Student: The target is bacterial 6-carboxy-5,6,7,8-tetrahydropterin synthase: MAGTQVMRKVKVEGGYLNFSSAHFITYSGKCERLHGHNYGVLVEVEGELGSDGLVFDFTILKKRTKEICQQLDHRFLLPVRNPHLELTRSSDGWEVRFRERRYVFPHSDVVELPIENSTSELLAQYICEKLCQVLEEYPTAGLRSIMVGVEEAPTQMAFYRQELHL

The starting nanobody, numbered sequentially, is: EVQLVESGGGLVQPGGSLRLSCAASGFTLSRFDMSWVRQAPGKGLEWVSYITGFRGETNYADSVKGRFTISRDNSKNTLYLQMNSLRAEDTASYYCAREDPLTGLLDVWGQGTLVTVSS

Backbone model:
């Protein structure tokens, strides 16, 4: 079994893997004021070399990650599973309430995320899971894991890693 | 090739139960949002239930809440719909379907299994 114990890593990052979004999180009985970040995204895959000497095609990894980032870009990140927000969908858009605060967003300004909070940790998990789904159409038999990093500010990066081999 | 195959339909009396199965091949079922959708004779499609990829969170149409349960078995790559307290209005062809992760549309469908609820 040539190369069985030799794991290799491939990483994509850079200015083209990013999204700029508005959000707030809830914590400790509070809700942040509406604000935004220019999020950076990093993807690392780990696995064995295939017969052509590749762990995974960089071009595919970049393209599919960019597509996911584009769905988040220039959107309000709506955490539809948040237990502390009152969320109402209507024909005009979304109404989001926290106590006395009320926000109304057009549908086109919102991306609905199946997460509890739009923290960097949960965004990393969301992006990683989406990437795992999207990559199912490609050869991934030699891949061990996919890891996504989300950076909301310099030196503030959160990671999520999904194992692919079972 | 990506494929979904439903089974478990049949004739059942009102108040009875059936369990539908949907065997998936060509993809890892537990990673995708999966739905059950039904179509009564001569009617349009009606969404019944879904289970999310990864976390496995479930949701149900009001018409079936408390009577139907969606579940999956990752080791068998199979989706289930347990249908209890069946009523005549549950008569339909039942389809399982996979959601495309980028478009949100149901992109892969099974061929359906017929459930008939009658005395």

Tutor: All structures and binding outcomes here are computed, and none has been checked by experiment.

Student: Would Phe54Tyr + Arg55Asn be expected to raise or lower binding?

Tutor: Lower it sharply, by prediction. In the binder's CDR2, Phe54 rests against target Glu129 and Gln133, while Arg55 forms a salt bridge with target Glu116, despite the like charge of nearby Arg81. The variant has no reliable pose. Asparagine cannot keep that bridge, though the added hydroxyl at 54 may also matter.

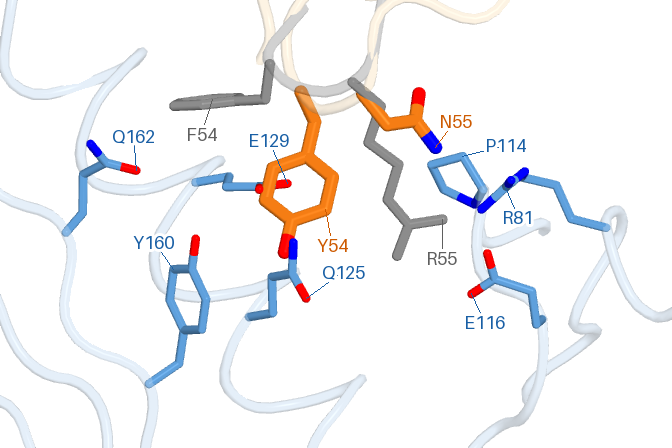
Phe54Tyr + Arg55Asn overlaid on the earlier pose near target Arg81, Glu116 and Glu129, with old side chains gray, new ones orange and target residues blue. Here and below, any dashes link polar atoms that lie close in one sampled model; some don't hold up in repeat predictions, and the text doesn't count them.

Student: After Phe32His + Leu102Tyr, is the binder predicted to attach better?

Tutor: No, it is predicted to attach far less well. Phe32 in CDR1 lies against target Gln133 and Glu136. Leu102 in CDR3 touches target Val134 and hydrogen-bonds through its backbone to Gln71. Both replacements are more polar and may suit these surfaces poorly, but no dependable structure emerges.

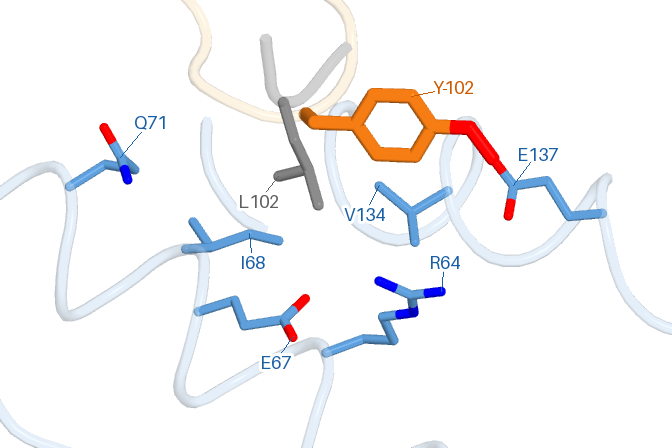
Leu102Tyr near target Glu67, Gln71 and Val134.

Student: If I introduce Thr52Ser + Thr103Ser, does predicted binding go down?

Tutor: No, predicted binding goes up, and this becomes the baseline. Each position, in CDR2 and CDR3 respectively, loses a methyl group. Neither holds a steady target contact before or after, so contacts don't explain the gain.

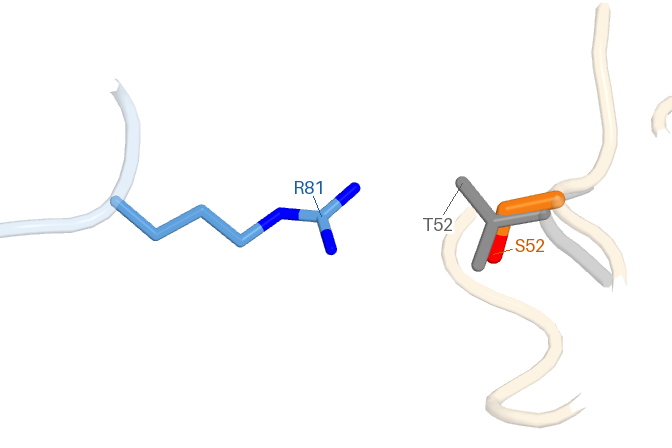
Thr52Ser near target Arg81.

Student: Any predicted binding benefit from Arg55Lys + Leu102His?

Tutor: None, the pair is a major predicted liability, with no trustworthy pose. Lysine keeps the charge but may not reproduce arginine's bridge to target Glu116. Histidine puts a polar ring where leucine meets target Glu67 and Val134. Either could be responsible.

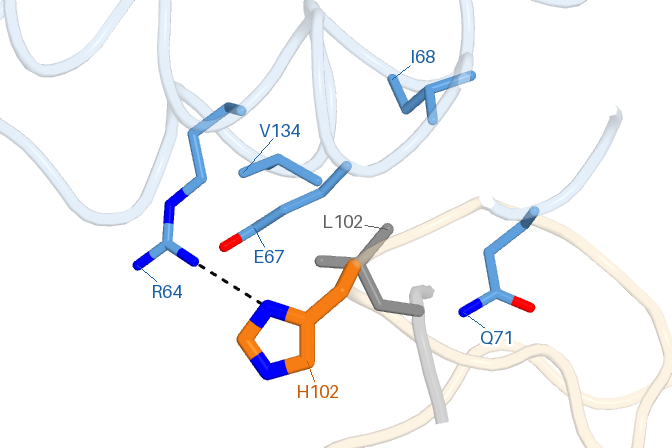
Leu102His near target Glu67, Gln71 and Val134.

Student: Could Arg31Tyr + Phe32Met strengthen predicted binding?

Tutor: Yes, it is expected to, and both join the baseline. In CDR1, Arg31 had a salt bridge to target Glu136 and a hydrogen bond to Leu164's backbone. Tyr31 instead lies against both residues and hydrogen-bonds to the backbone of target His165, keeping its own backbone bond to Gln133. Met32 preserves phenylalanine's contacts, while binder Phe54 loses touch with Gln133. The ring's packing may outweigh the lost bridge, but the substitutions share the credit.

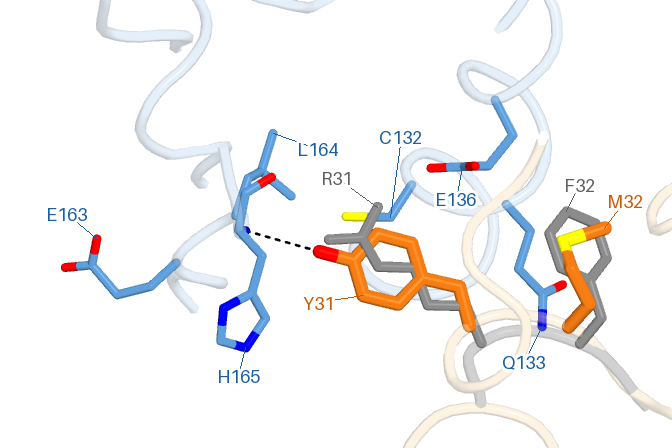
Arg31Tyr + Phe32Met near target Gln133, Glu136, Leu164 and His165.

Student: Would Thr28Val + Tyr31Asn be predicted to raise or lower binding?

Tutor: Lower it greatly, by prediction. Thr28 in CDR1 hydrogen-bonds to target Glu136 through both backbone and side chain. Valine lacks the hydroxyl, and asparagine lacks the ring that covers target Leu164. These losses plausibly explain why the variant cannot be placed reliably.

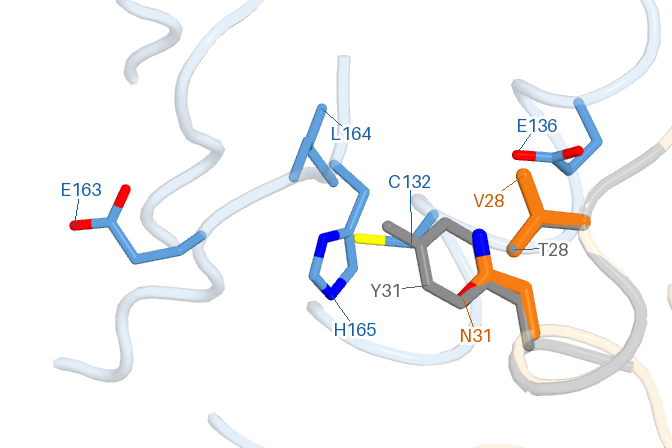
Thr28Val + Tyr31Asn overlaid on the earlier pose near target Glu136, Leu164 and His165.

Student: Is the binder expected to attach better after Gly53Tyr + Arg55Ser?

Tutor: No, much less well in the model, and its position is uncertain. Gly53 in CDR2 only grazes target Gln133, yet may lack room for a ring. Serine is probably too short to replace Arg55's bonds to target Glu116 and the Pro114 backbone.

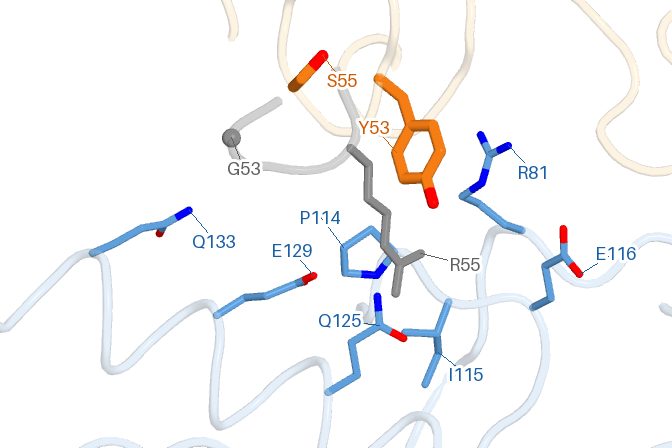
Gly53Tyr + Arg55Ser near target Pro114, Glu116 and Gln133.

Student: With Met32Phe + Glu99Lys, does computed binding go down?

Tutor: No, predicted binding holds about steady, so the baseline stays. Phenylalanine covers target Gln133 and Glu136 as methionine does, and position 99 in CDR3 makes no lasting contact with either charge. Binder Tyr31 picks up target Cys132, without evident benefit.

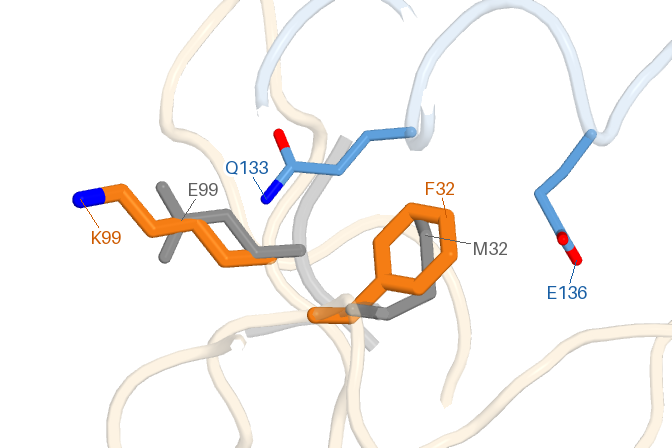
Met32Phe + Glu99Lys with target Gln133 and Glu136.

Student: Any benefit from Tyr31Glu + Met32Leu?

Tutor: None, the predicted loss is large, leaving no credible pose. Glutamate replaces the ring with a negative charge beside target Glu136, which may repel it. Branched leucine could also fit less well than methionine.

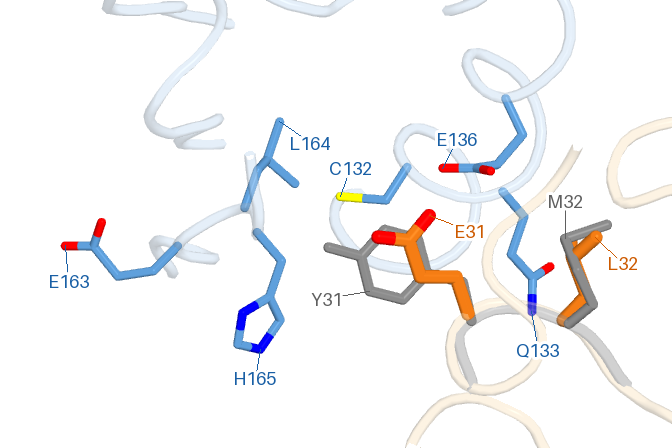
Tyr31Glu + Met32Leu overlaid on the earlier pose near target Gln133, Glu136 and Leu164.

Student: Could Phe27Ile + Thr28Asn boost predicted binding?

Tutor: No, it is predicted to reduce binding. Position 27 in CDR1 just brushes target Glu136 with either side chain. Asn28, however, loses threonine's hydrogen bonds and scarcely reaches Glu136. That suggests polarity alone is insufficient, though isoleucine may also reshape the loop.

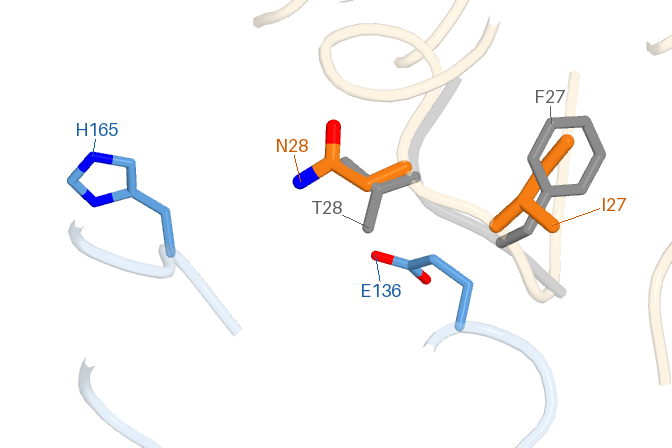
Phe27Ile + Thr28Asn near target Glu136 and His165.

Student: Is Phe27Leu + Arg55Gln expected to raise or lower binding?

Tutor: The prediction is a steep fall, with no convincing pose. Leucine removes a ring at the interface's edge, and neutral glutamine cannot form a salt bridge with target Glu116. Arg55 looks important, although it never changes alone.

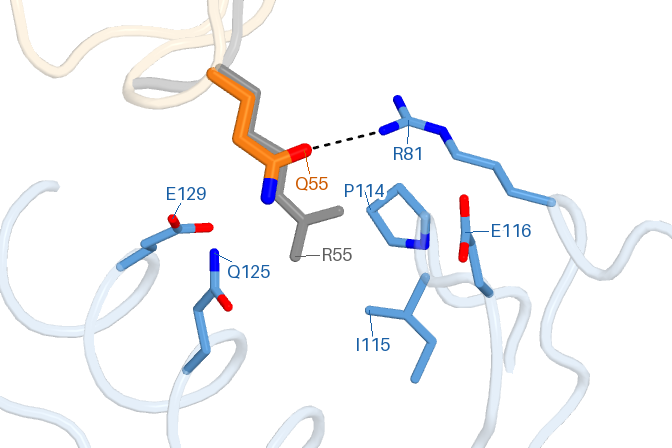
Arg55Gln near target Arg81, Pro114 and Glu116.

Student: After Glu99Lys + Asp107Ala, does the modelled binder attach better?

Tutor: Yes, it is predicted to, and both enter the baseline. Neither CDR3 position touches the target steadily, before or after. Removing two negative charges might suit this glutamate-rich site or alter the loop, but contacts offer no explanation. Glu99Lys brought no gain alongside Met32Phe, so Asp107Ala or the combination may matter.

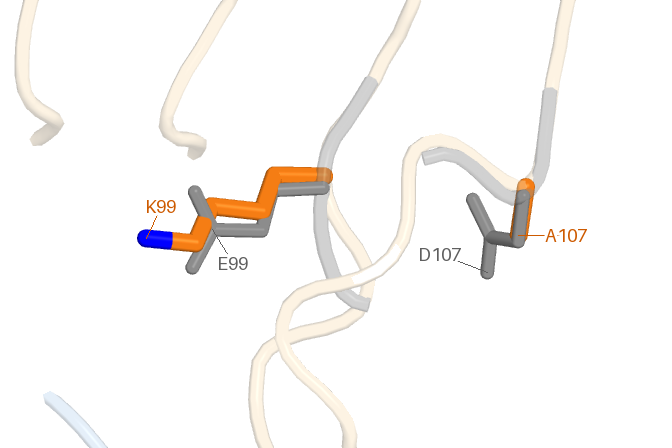
Glu99Lys + Asp107Ala, with no target residue close enough to draw.

Student: If I introduce Pro101Tyr + Leu102Arg, does predicted binding go down?

Tutor: Yes, it drops heavily in the prediction, and no pose is dependable. Pro101 in CDR3 sits against target Gln133 and Val134, its backbone hydrogen-bonding to Lys130. Tyrosine sacrifices proline's rigidity, and arginine brings charge toward nonpolar Val134. Either might disrupt the fit.

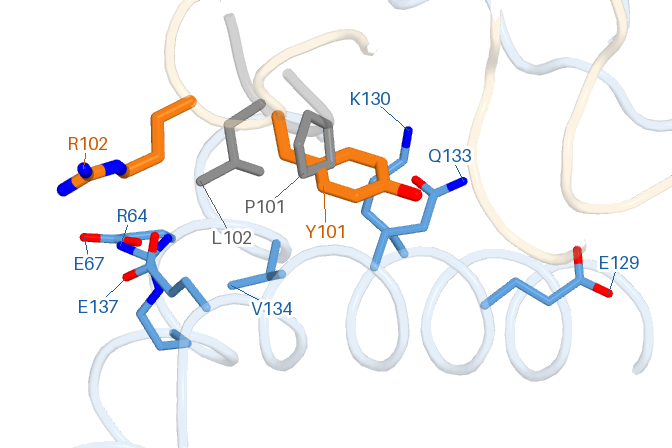
Pro101Tyr + Leu102Arg overlaid on the earlier pose near target Lys130, Gln133 and Val134.

Student: Any benefit from Tyr31Lys + Met32Arg?

Tutor: None, it is a severe predicted liability. Arg32 gains a salt bridge with target Glu136 and still touches Gln133, but Lys31 keeps only the backbone bond to Gln133, losing Glu136, Leu164 and His165. Binder Phe54 trades target Cys132 for Gln133. The new bridge apparently cannot repay the lost packing.

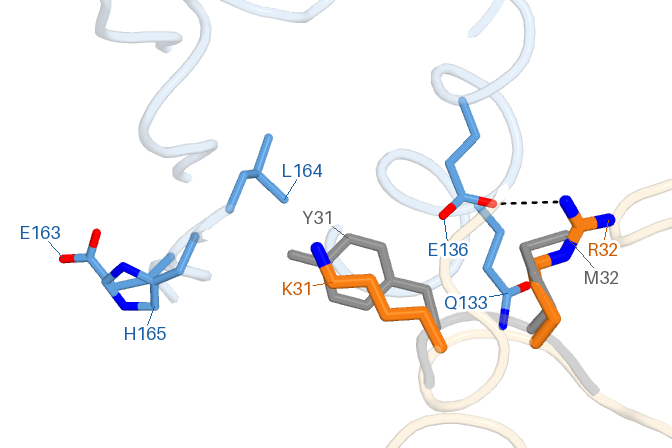
Tyr31Lys + Met32Arg near target Gln133, Glu136 and Leu164.

Student: Could Phe27Gln + Leu102His improve computed binding?

Tutor: No, it is expected to weaken it greatly, leaving the placement unresolved. Phe27 now rests against target Glu136, and Leu102 against Glu67 and Val134. Both turn polar, so lost nonpolar packing is a plausible cause.

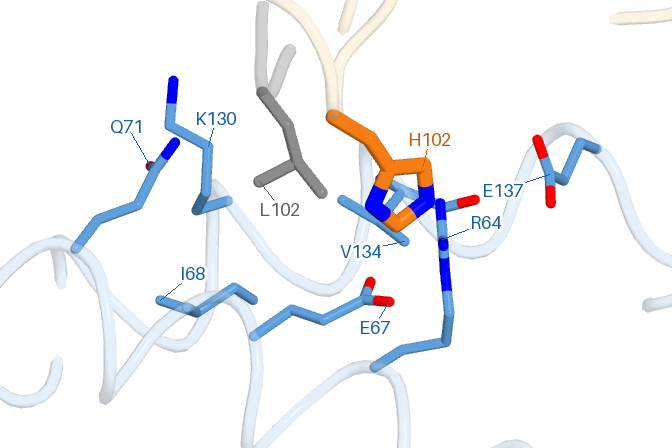
Leu102His overlaid on the earlier pose near target Glu67, Gln71 and Val134.

Student: Would Gly26Asn + Tyr31Phe be expected to raise or lower binding?

Tutor: Neither, it is predicted to stay about level, and the baseline stands. Position 26 in CDR1 only skims target Glu136 either way. Phe31 loses target Glu136 and His165, keeps Leu164 and the backbone bond to Gln133, and gains Cys132 and Gln162. Binder Phe54 regains Gln133, while binder Glu57 stops packing against target Arg81. The ring at 31 seems to matter more than its hydroxyl.

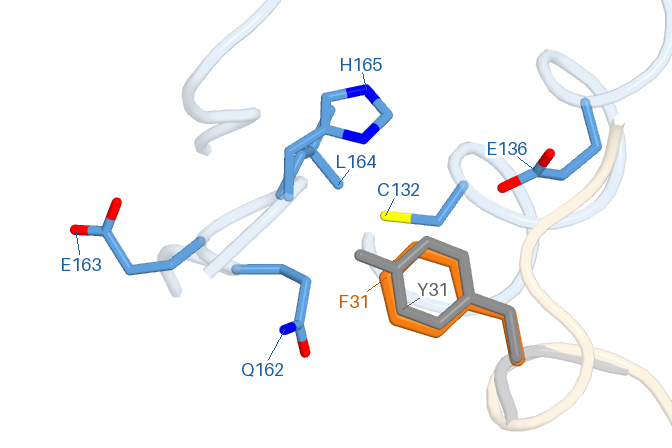
Tyr31Phe near target Cys132, Gln162, Leu164 and His165.

Student: Which design comes out best?

Tutor: The one carrying Arg31Tyr + Phe32Met + Thr52Ser + Glu99Lys + Thr103Ser + Asp107Ala, with a confidently modelled interface and far better predicted binding than the start: EVQLVESGGGLVQPGGSLRLSCAASGFTLSYMDMSWVRQAPGKGLEWVSYISGFRGETNYADSVKGRFTISRDNSKNTLYLQMNSLRAEDTASYYCARKDPLSGLLAVWGQGTLVTVSS

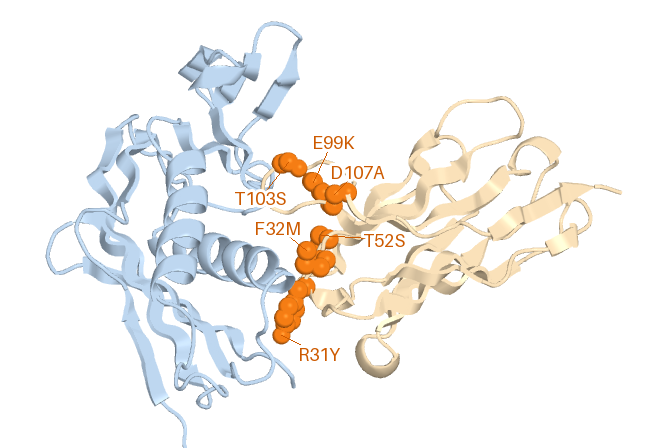
The final complex, with the target pale blue, the binder pale orange and side chains differing from the start as orange spheres.

Student: What does this target want from a binder?

Tutor: The predictions favor packing along the target helix from Glu129 to Glu136, with polar anchors around it. In the binder's CDR1, that means Phe27, Thr28 hydrogen-bonding to Glu136, an aromatic ring at 31 against Leu164, and methionine or phenylalanine at 32. In CDR2, Phe54 covers target Glu129, Cys132 and Gln162, while Arg55 and Glu57 pair with target Glu116 and Arg81 respectively. In CDR3, Pro101 and Leu102 cover target Val134 and make backbone bonds to Lys130 and Gln71. Away from the contacts, the predictions favor serines at 52 and 103, and Lys99 with Ala107.

They argue against replacing Thr28 or Arg55, swapping the ring at 31 for a small or charged side chain, or putting polar or bulky groups at 102. Since every trial pairs substitutions, each single-position preference remains an inference.